Interviewer: How does a nanobody grip a helical surface where greasy side chains sit among charged ones? That is the problem posed by this anti-anti-sigma factor from Asanoa ferruginea.

The target sequence is: MAYAAGGNGRISISGDLGASSHLSIAVHRGPSTARVVAIGEVDTNSAEQLGAAVSGVLGGPPTALTIDVAGVTFLDTAGIFVLVRAHIFATDQGSTATVVNCQPPVRRVLEIAGIFLLLTDQ

The starting nanobody is: QVQLQESGGGLVQPGGSLRLSCAASGSGFSISVLGWYRQPPGKQREWVATILGNGATGYADSVKGRFAISRDNAKNTVYLQMNDLKPEDTAVYYCNALVGKRNSWGQGTQVTVSS

Designer: It has to cover the nonpolar patch while accommodating the charges around it. All structures and binding changes here come from a computational model, not from measurement. Residues are numbered sequentially along each chain, without an antibody numbering scheme.

Interviewer: Each edit changes the baseline, the best nanobody so far. What does G58W do in CDR2?

Designer: G58 only grazes the target's F81. Tryptophan is expected to hurt badly. The model cannot place this binder reliably, so any explanation is tentative, but there may be no room for the large ring.

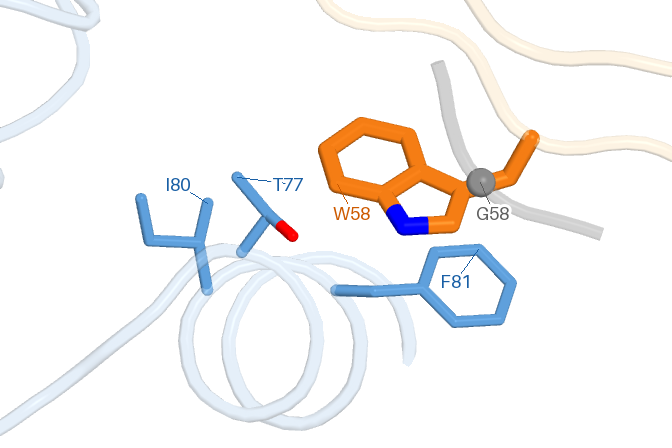
G58W near target T77, I80 and F81, with the old side chain gray, the new one orange and target residues blue. These views use one predicted model apiece and draw its polar contacts as dashes; a bond that most other predictions lack is treated as absent in the text.

Interviewer: And L52M, in the same loop?

Designer: L52 rests against target F81. The swap is computed to be strongly unfavorable. Methionine reaches target V84 and I115 as well as F81, so the contacts don't explain the loss. Perhaps branched leucine fits better than a flexible chain.

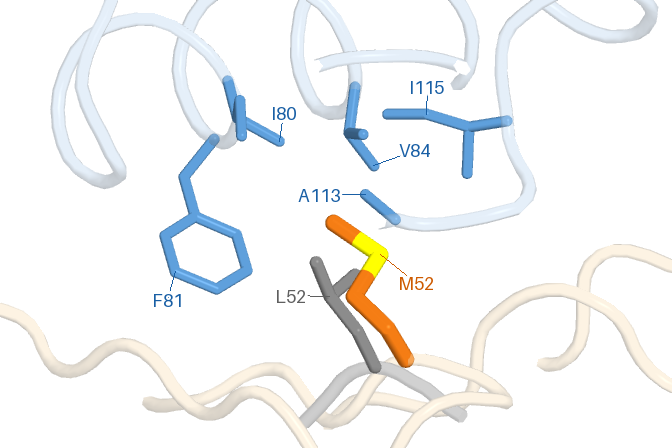
L52M with target I80, F81, V84, A113 and I115.

Interviewer: What about K101Y in CDR3?

Designer: K101 lies against the target's D121. Tyrosine is predicted to be very damaging, and no dependable pose emerges. Removing a positive charge beside that aspartate is a plausible cause.

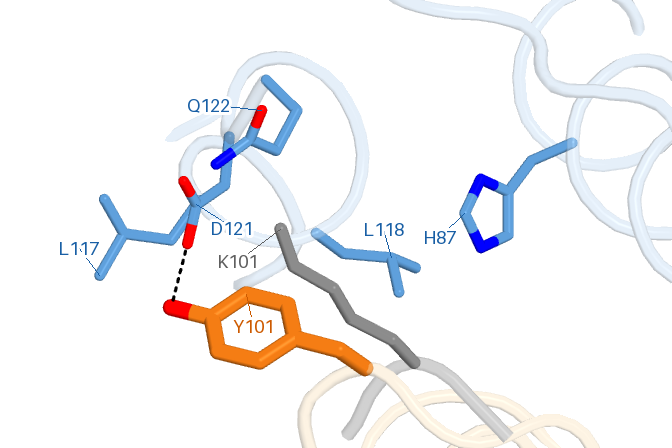
K101Y with target H87, L117, L118, D121 and Q122.

Interviewer: How does G58L fare?

Designer: It replaces the glycine that brushes target F81, and is expected to hurt severely. The binder's placement is uncertain. Even a medium-sized side chain may be too much here.

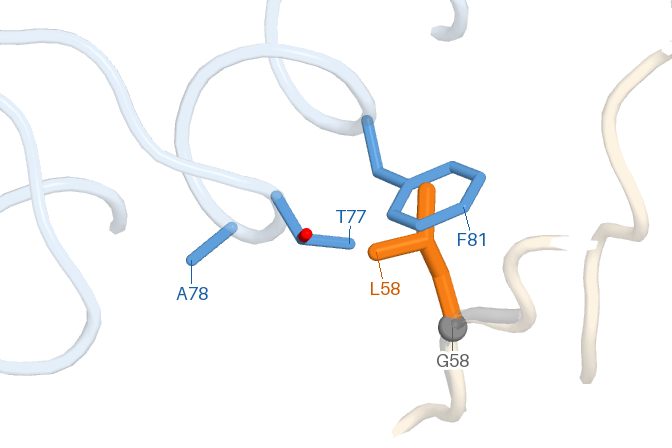
G58L laid onto the earlier design's pose, with target T77, A78 and F81.

Interviewer: What happens with A56L in CDR2?

Designer: A56 makes only slight contact with target F81. Leucine is predicted to be advantageous, and this design becomes the baseline. L56 settles against the aromatic ring, probably covering surface that alanine is too short to reach.

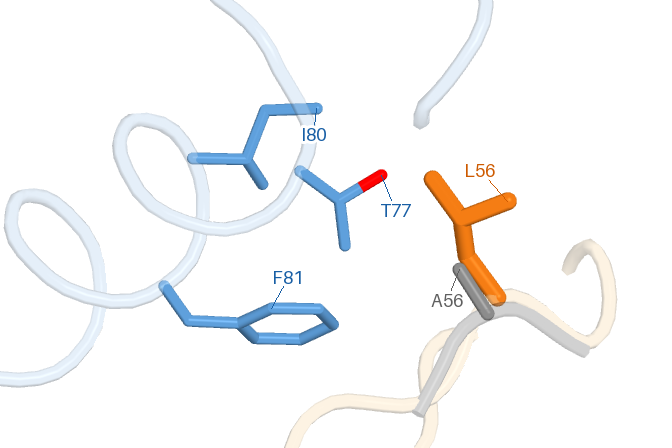
A56L with target T77, I80 and F81.

Interviewer: And next door, T57D?

Designer: T57 skims target F81. Aspartate is predicted to be tolerated, with no real gain, so the baseline stands. Contact remains marginal, suggesting that the charge stays clear of the nonpolar patch.

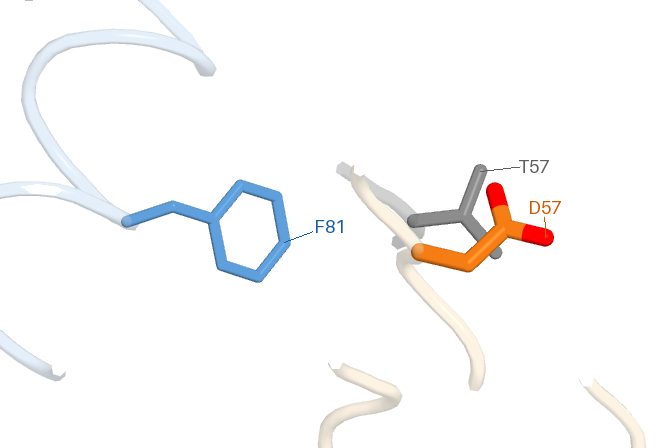
T57D with target F81.

Interviewer: What does G58M do on this baseline?

Designer: G58 still hardly meets target F81. Methionine is computed to be highly unfavorable. It contacts target F81 and R85, but the binder's K101 loses its hold on target D121, including a backbone hydrogen bond. Binder D61 also leaves the like-charged target E48. Making room for methionine may shift the whole nanobody.

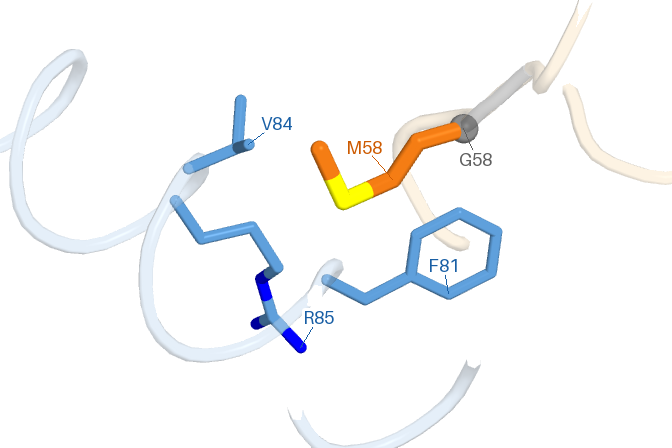
G58M with target F81, V84 and R85, the old binder laid onto the new pose.

Interviewer: How about K101R?

Designer: Here K101 leans on target D121 and hydrogen-bonds to its backbone. Arginine is expected to make little difference and is not kept. It forms a salt bridge with D121 in place of that hydrogen bond, apparently an even trade.

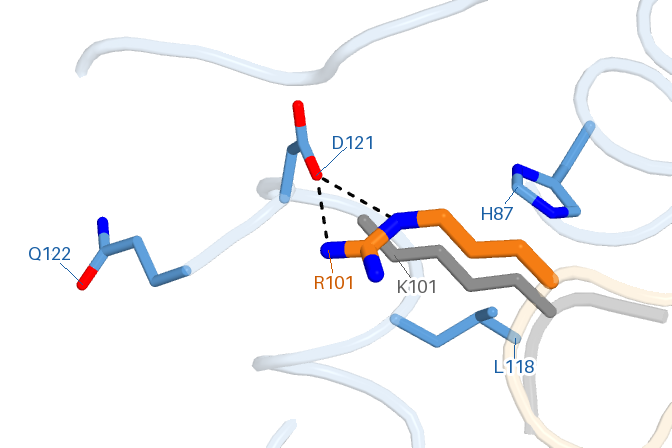
K101R with target H87, L118, D121 and Q122.

Interviewer: Staying in CDR3, what of L98D?

Designer: L98 nestles against the target's H87, I88 and L118. Aspartate is expected to hurt. It hydrogen-bonds to H87, but remains against I88 and L118, where shedding water from a charge is probably costly. Binder K101 also loses its hydrogen bond to the backbone of target D121.

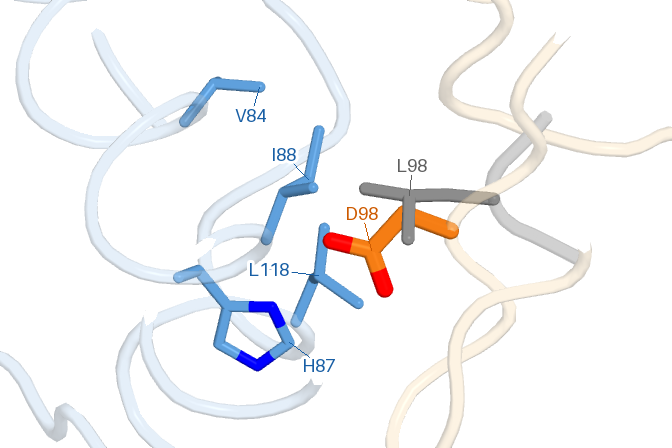
L98D with target V84, H87, I88 and L118.

Interviewer: What does G58L give with L56 in place?

Designer: The glycine it replaces sits at the fringe of target F81. The edit is predicted to be very damaging, again without a trustworthy pose. Tryptophan, leucine and methionine all fare poorly, so this position likely needs glycine's small size or backbone freedom.

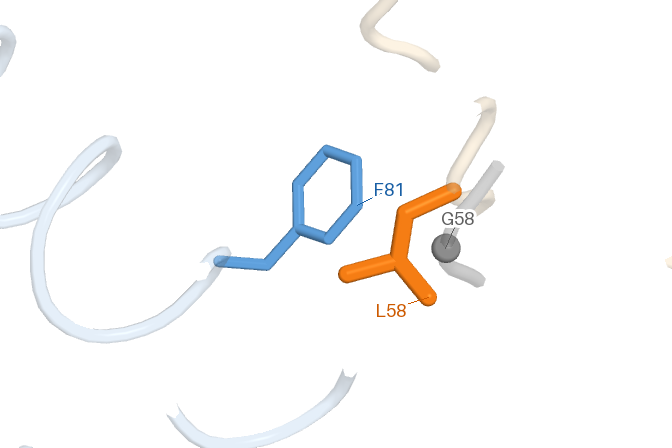
G58L with target F81.

Interviewer: And T57I?

Designer: T57 has just a glancing contact with target F81. Isoleucine is computed to be neutral, leaving the baseline unchanged. It engages the ring no better, so its greasy surface probably goes unused.

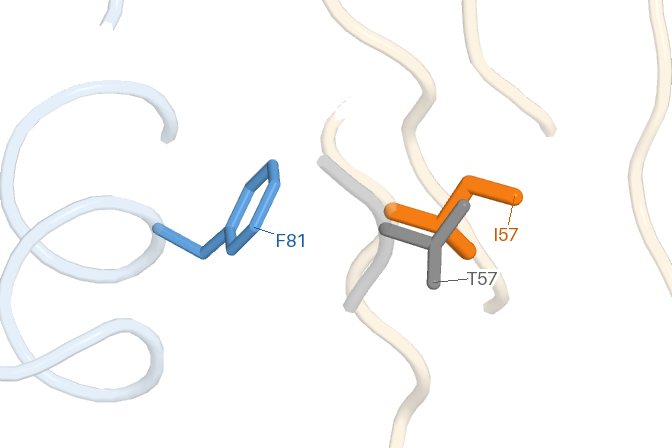
T57I with target F81.

Interviewer: What comes of N103R in CDR3?

Designer: In this baseline N103 sits against target T91. Arginine is computed to be sharply unfavorable. It forms a salt bridge with target D92, touches I88 and hydrogen-bonds to the I88 backbone, none of which explains a loss. Binder K101 does lose its backbone hydrogen bond to target D121, so the loop may be displaced.

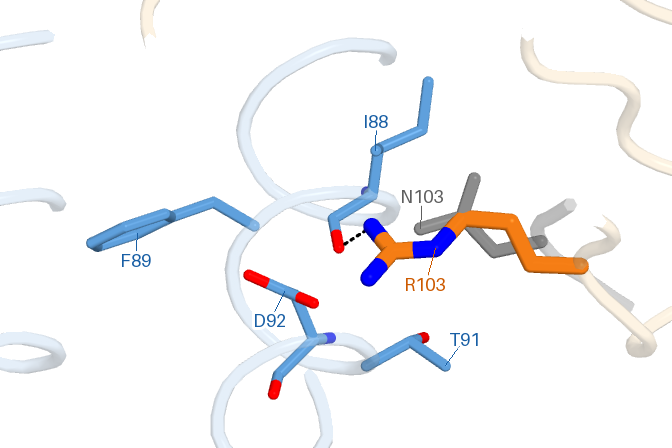
N103R with target I88, F89, T91 and D92.

Interviewer: And N96Q, at the base of that loop?

Designer: N96 just reaches target I88 in this baseline. Glutamine is expected to help, and it carries forward alongside L56. Its contact with I88 stays slight, so the cause is unclear. Binder D61 moves away from target E48, which could ease repulsion, but that also happens with G58M and L98D.

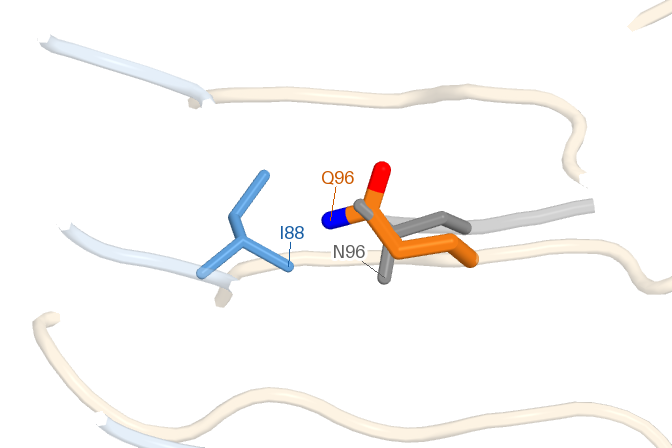
N96Q with target I88.

Interviewer: How does K101R do with Q96 present?

Designer: K101 now touches target H87 and D121. Arginine is predicted to be tolerated without benefit, so lysine stays. It makes a salt bridge to D121 and hydrogen-bonds to the backbone of target L117 and L118. The positive charge that both residues share may matter more than the exact bonds.

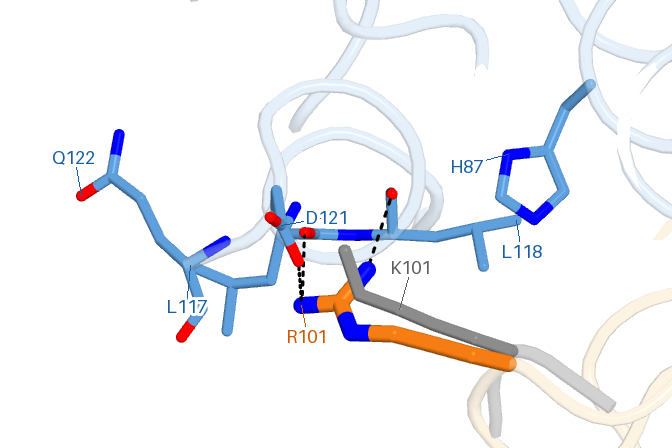
K101R with target H87, L117, L118, D121 and Q122.

Interviewer: Back in CDR2, what about T50E?

Designer: T50 presses against target F81. Glutamate is computed to change little and is not adopted. It keeps that contact, while binder N103 gains one with target I88. Its methylene groups may meet the ring while the charged tip stays exposed.

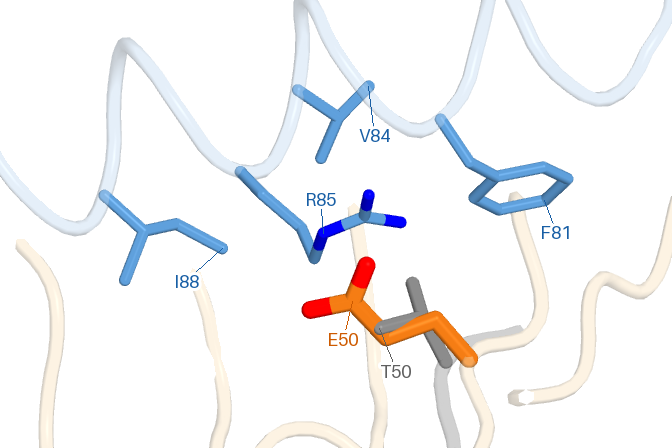
T50E with target F81, V84, R85 and I88.

Interviewer: What does T57M offer?

Designer: T57 remains at the edge of target F81. Methionine is expected neither to help nor to hurt, so threonine stays. Like aspartate and isoleucine, it scarcely meets the ring, suggesting that this side chain points away from the interface.

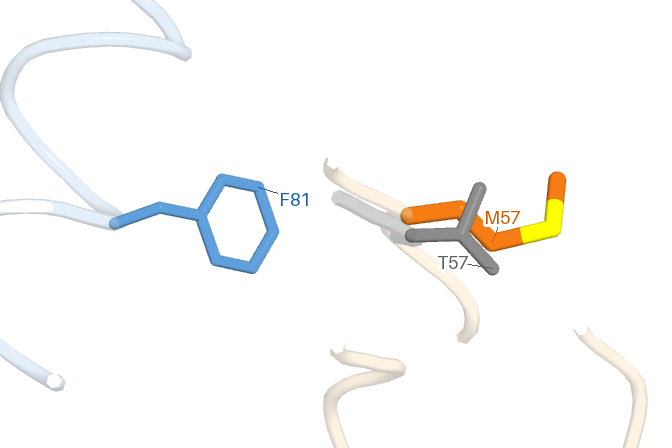
T57M with target F81.

Interviewer: And N103L?

Designer: N103 now lightly brushes target I88 and T91. Leucine is predicted to be tolerated, but the baseline holds. It fits more closely against I88, T91 and D92, while binder K101 loses contact with target H87. These may cancel, or leucine may simply sit more easily here than the longer, charged arginine.

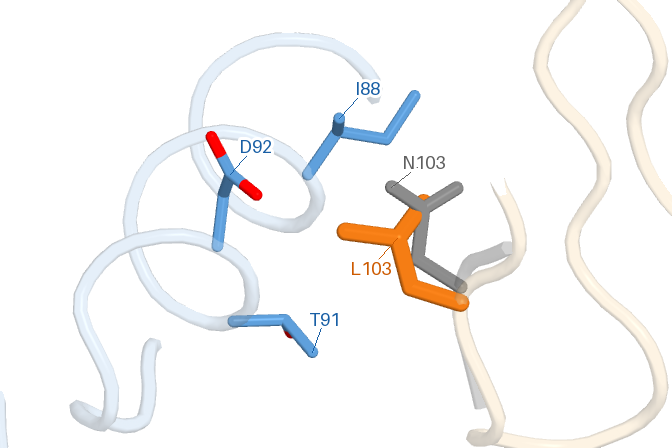
N103L with target I88, T91 and D92.

Interviewer: What is the prediction for T50W?

Designer: The threonine lies against target F81. Tryptophan is expected to hurt greatly. It spreads across target F81, V84, R85 and I88, and binder K101 lets go of target H87. Since flexible glutamate is tolerated, the rigid, bulky ring may be wedging the surfaces out of alignment.

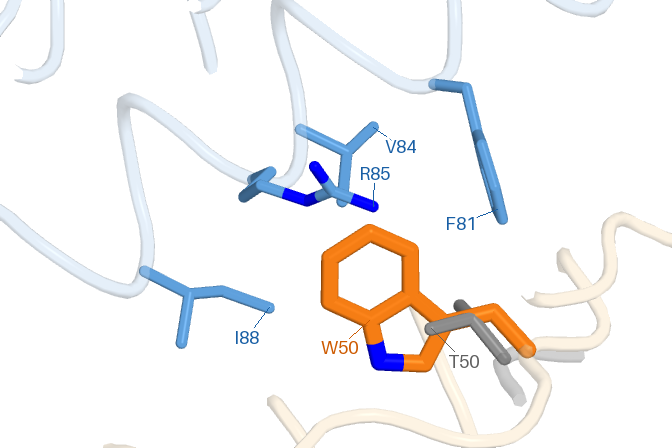
T50W with target F81, V84, R85 and I88.

Interviewer: And L56Q?

Designer: L56 covers target T77 and F81. Glutamine is computed to be about equally favorable, so leucine is retained. It only skirts target T77, I80, F81 and A113, while the backbone of binder K101 gains a hydrogen bond to target H87. That may offset the looser fit, or reach beyond alanine may count more than greasiness.

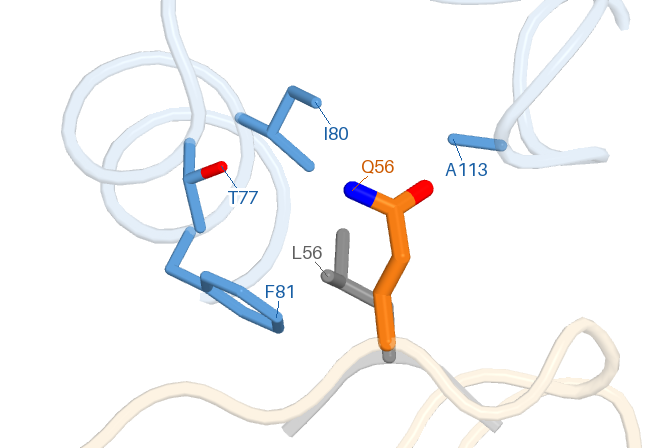
L56Q with target T77, I80, F81 and A113.

Interviewer: Which design comes out best overall?

Designer: The one carrying A56L and N96Q. It is predicted to bind far better than the starting nanobody, and the model is confident in its interface.

Its sequence is: QVQLQESGGGLVQPGGSLRLSCAASGSGFSISVLGWYRQPPGKQREWVATILGNGLTGYADSVKGRFAISRDNAKNTVYLQMNDLKPEDTAVYYCQALVGKRNSWGQGTQVTVSS

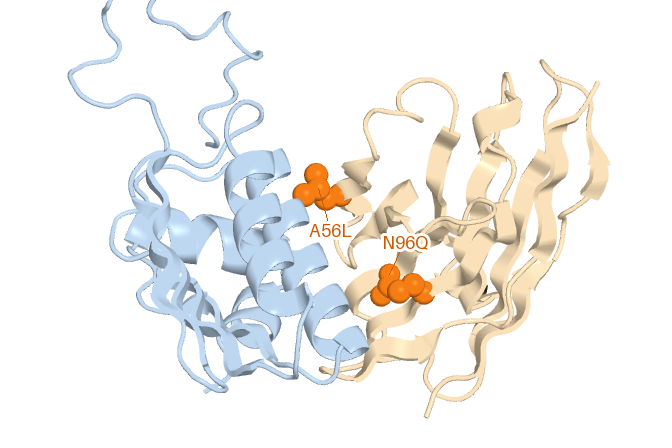
The whole final complex, with the target pale blue, the binder pale orange and the side chains that differ from the start as orange spheres.

Interviewer: So what does this target want from a binder?

Designer: The predictions favor a close cover over the target's F81, supplied by the binder's W47, T50, L52 and L56. Binder V33 meets target V84, N54 hydrogen-bonds to the backbone of target I112, and W105 hydrogen-bonds to target D92, though no edit tests those contacts. In CDR3, L98 lies against target H87 and L118, and K101 against H87 and D121.

On the binder, they favor leucine at 52, leucine or glutamine at 56, and glycine at 58. Position 96 prefers glutamine to asparagine, for unclear reasons. Position 98 appears to need a nonpolar side chain, and 101 a positive one. Position 57 accepts varied chemistry, 50 accepts threonine or glutamate, and 103 accepts asparagine or leucine.

They argue against bulk at 58, tryptophan at 50, methionine at 52, aspartate at 98, tyrosine at 101 and arginine at 103. Several of those edits add contacts yet weaken predicted binding, so a new contact is best judged together with how the rest of the interface fits.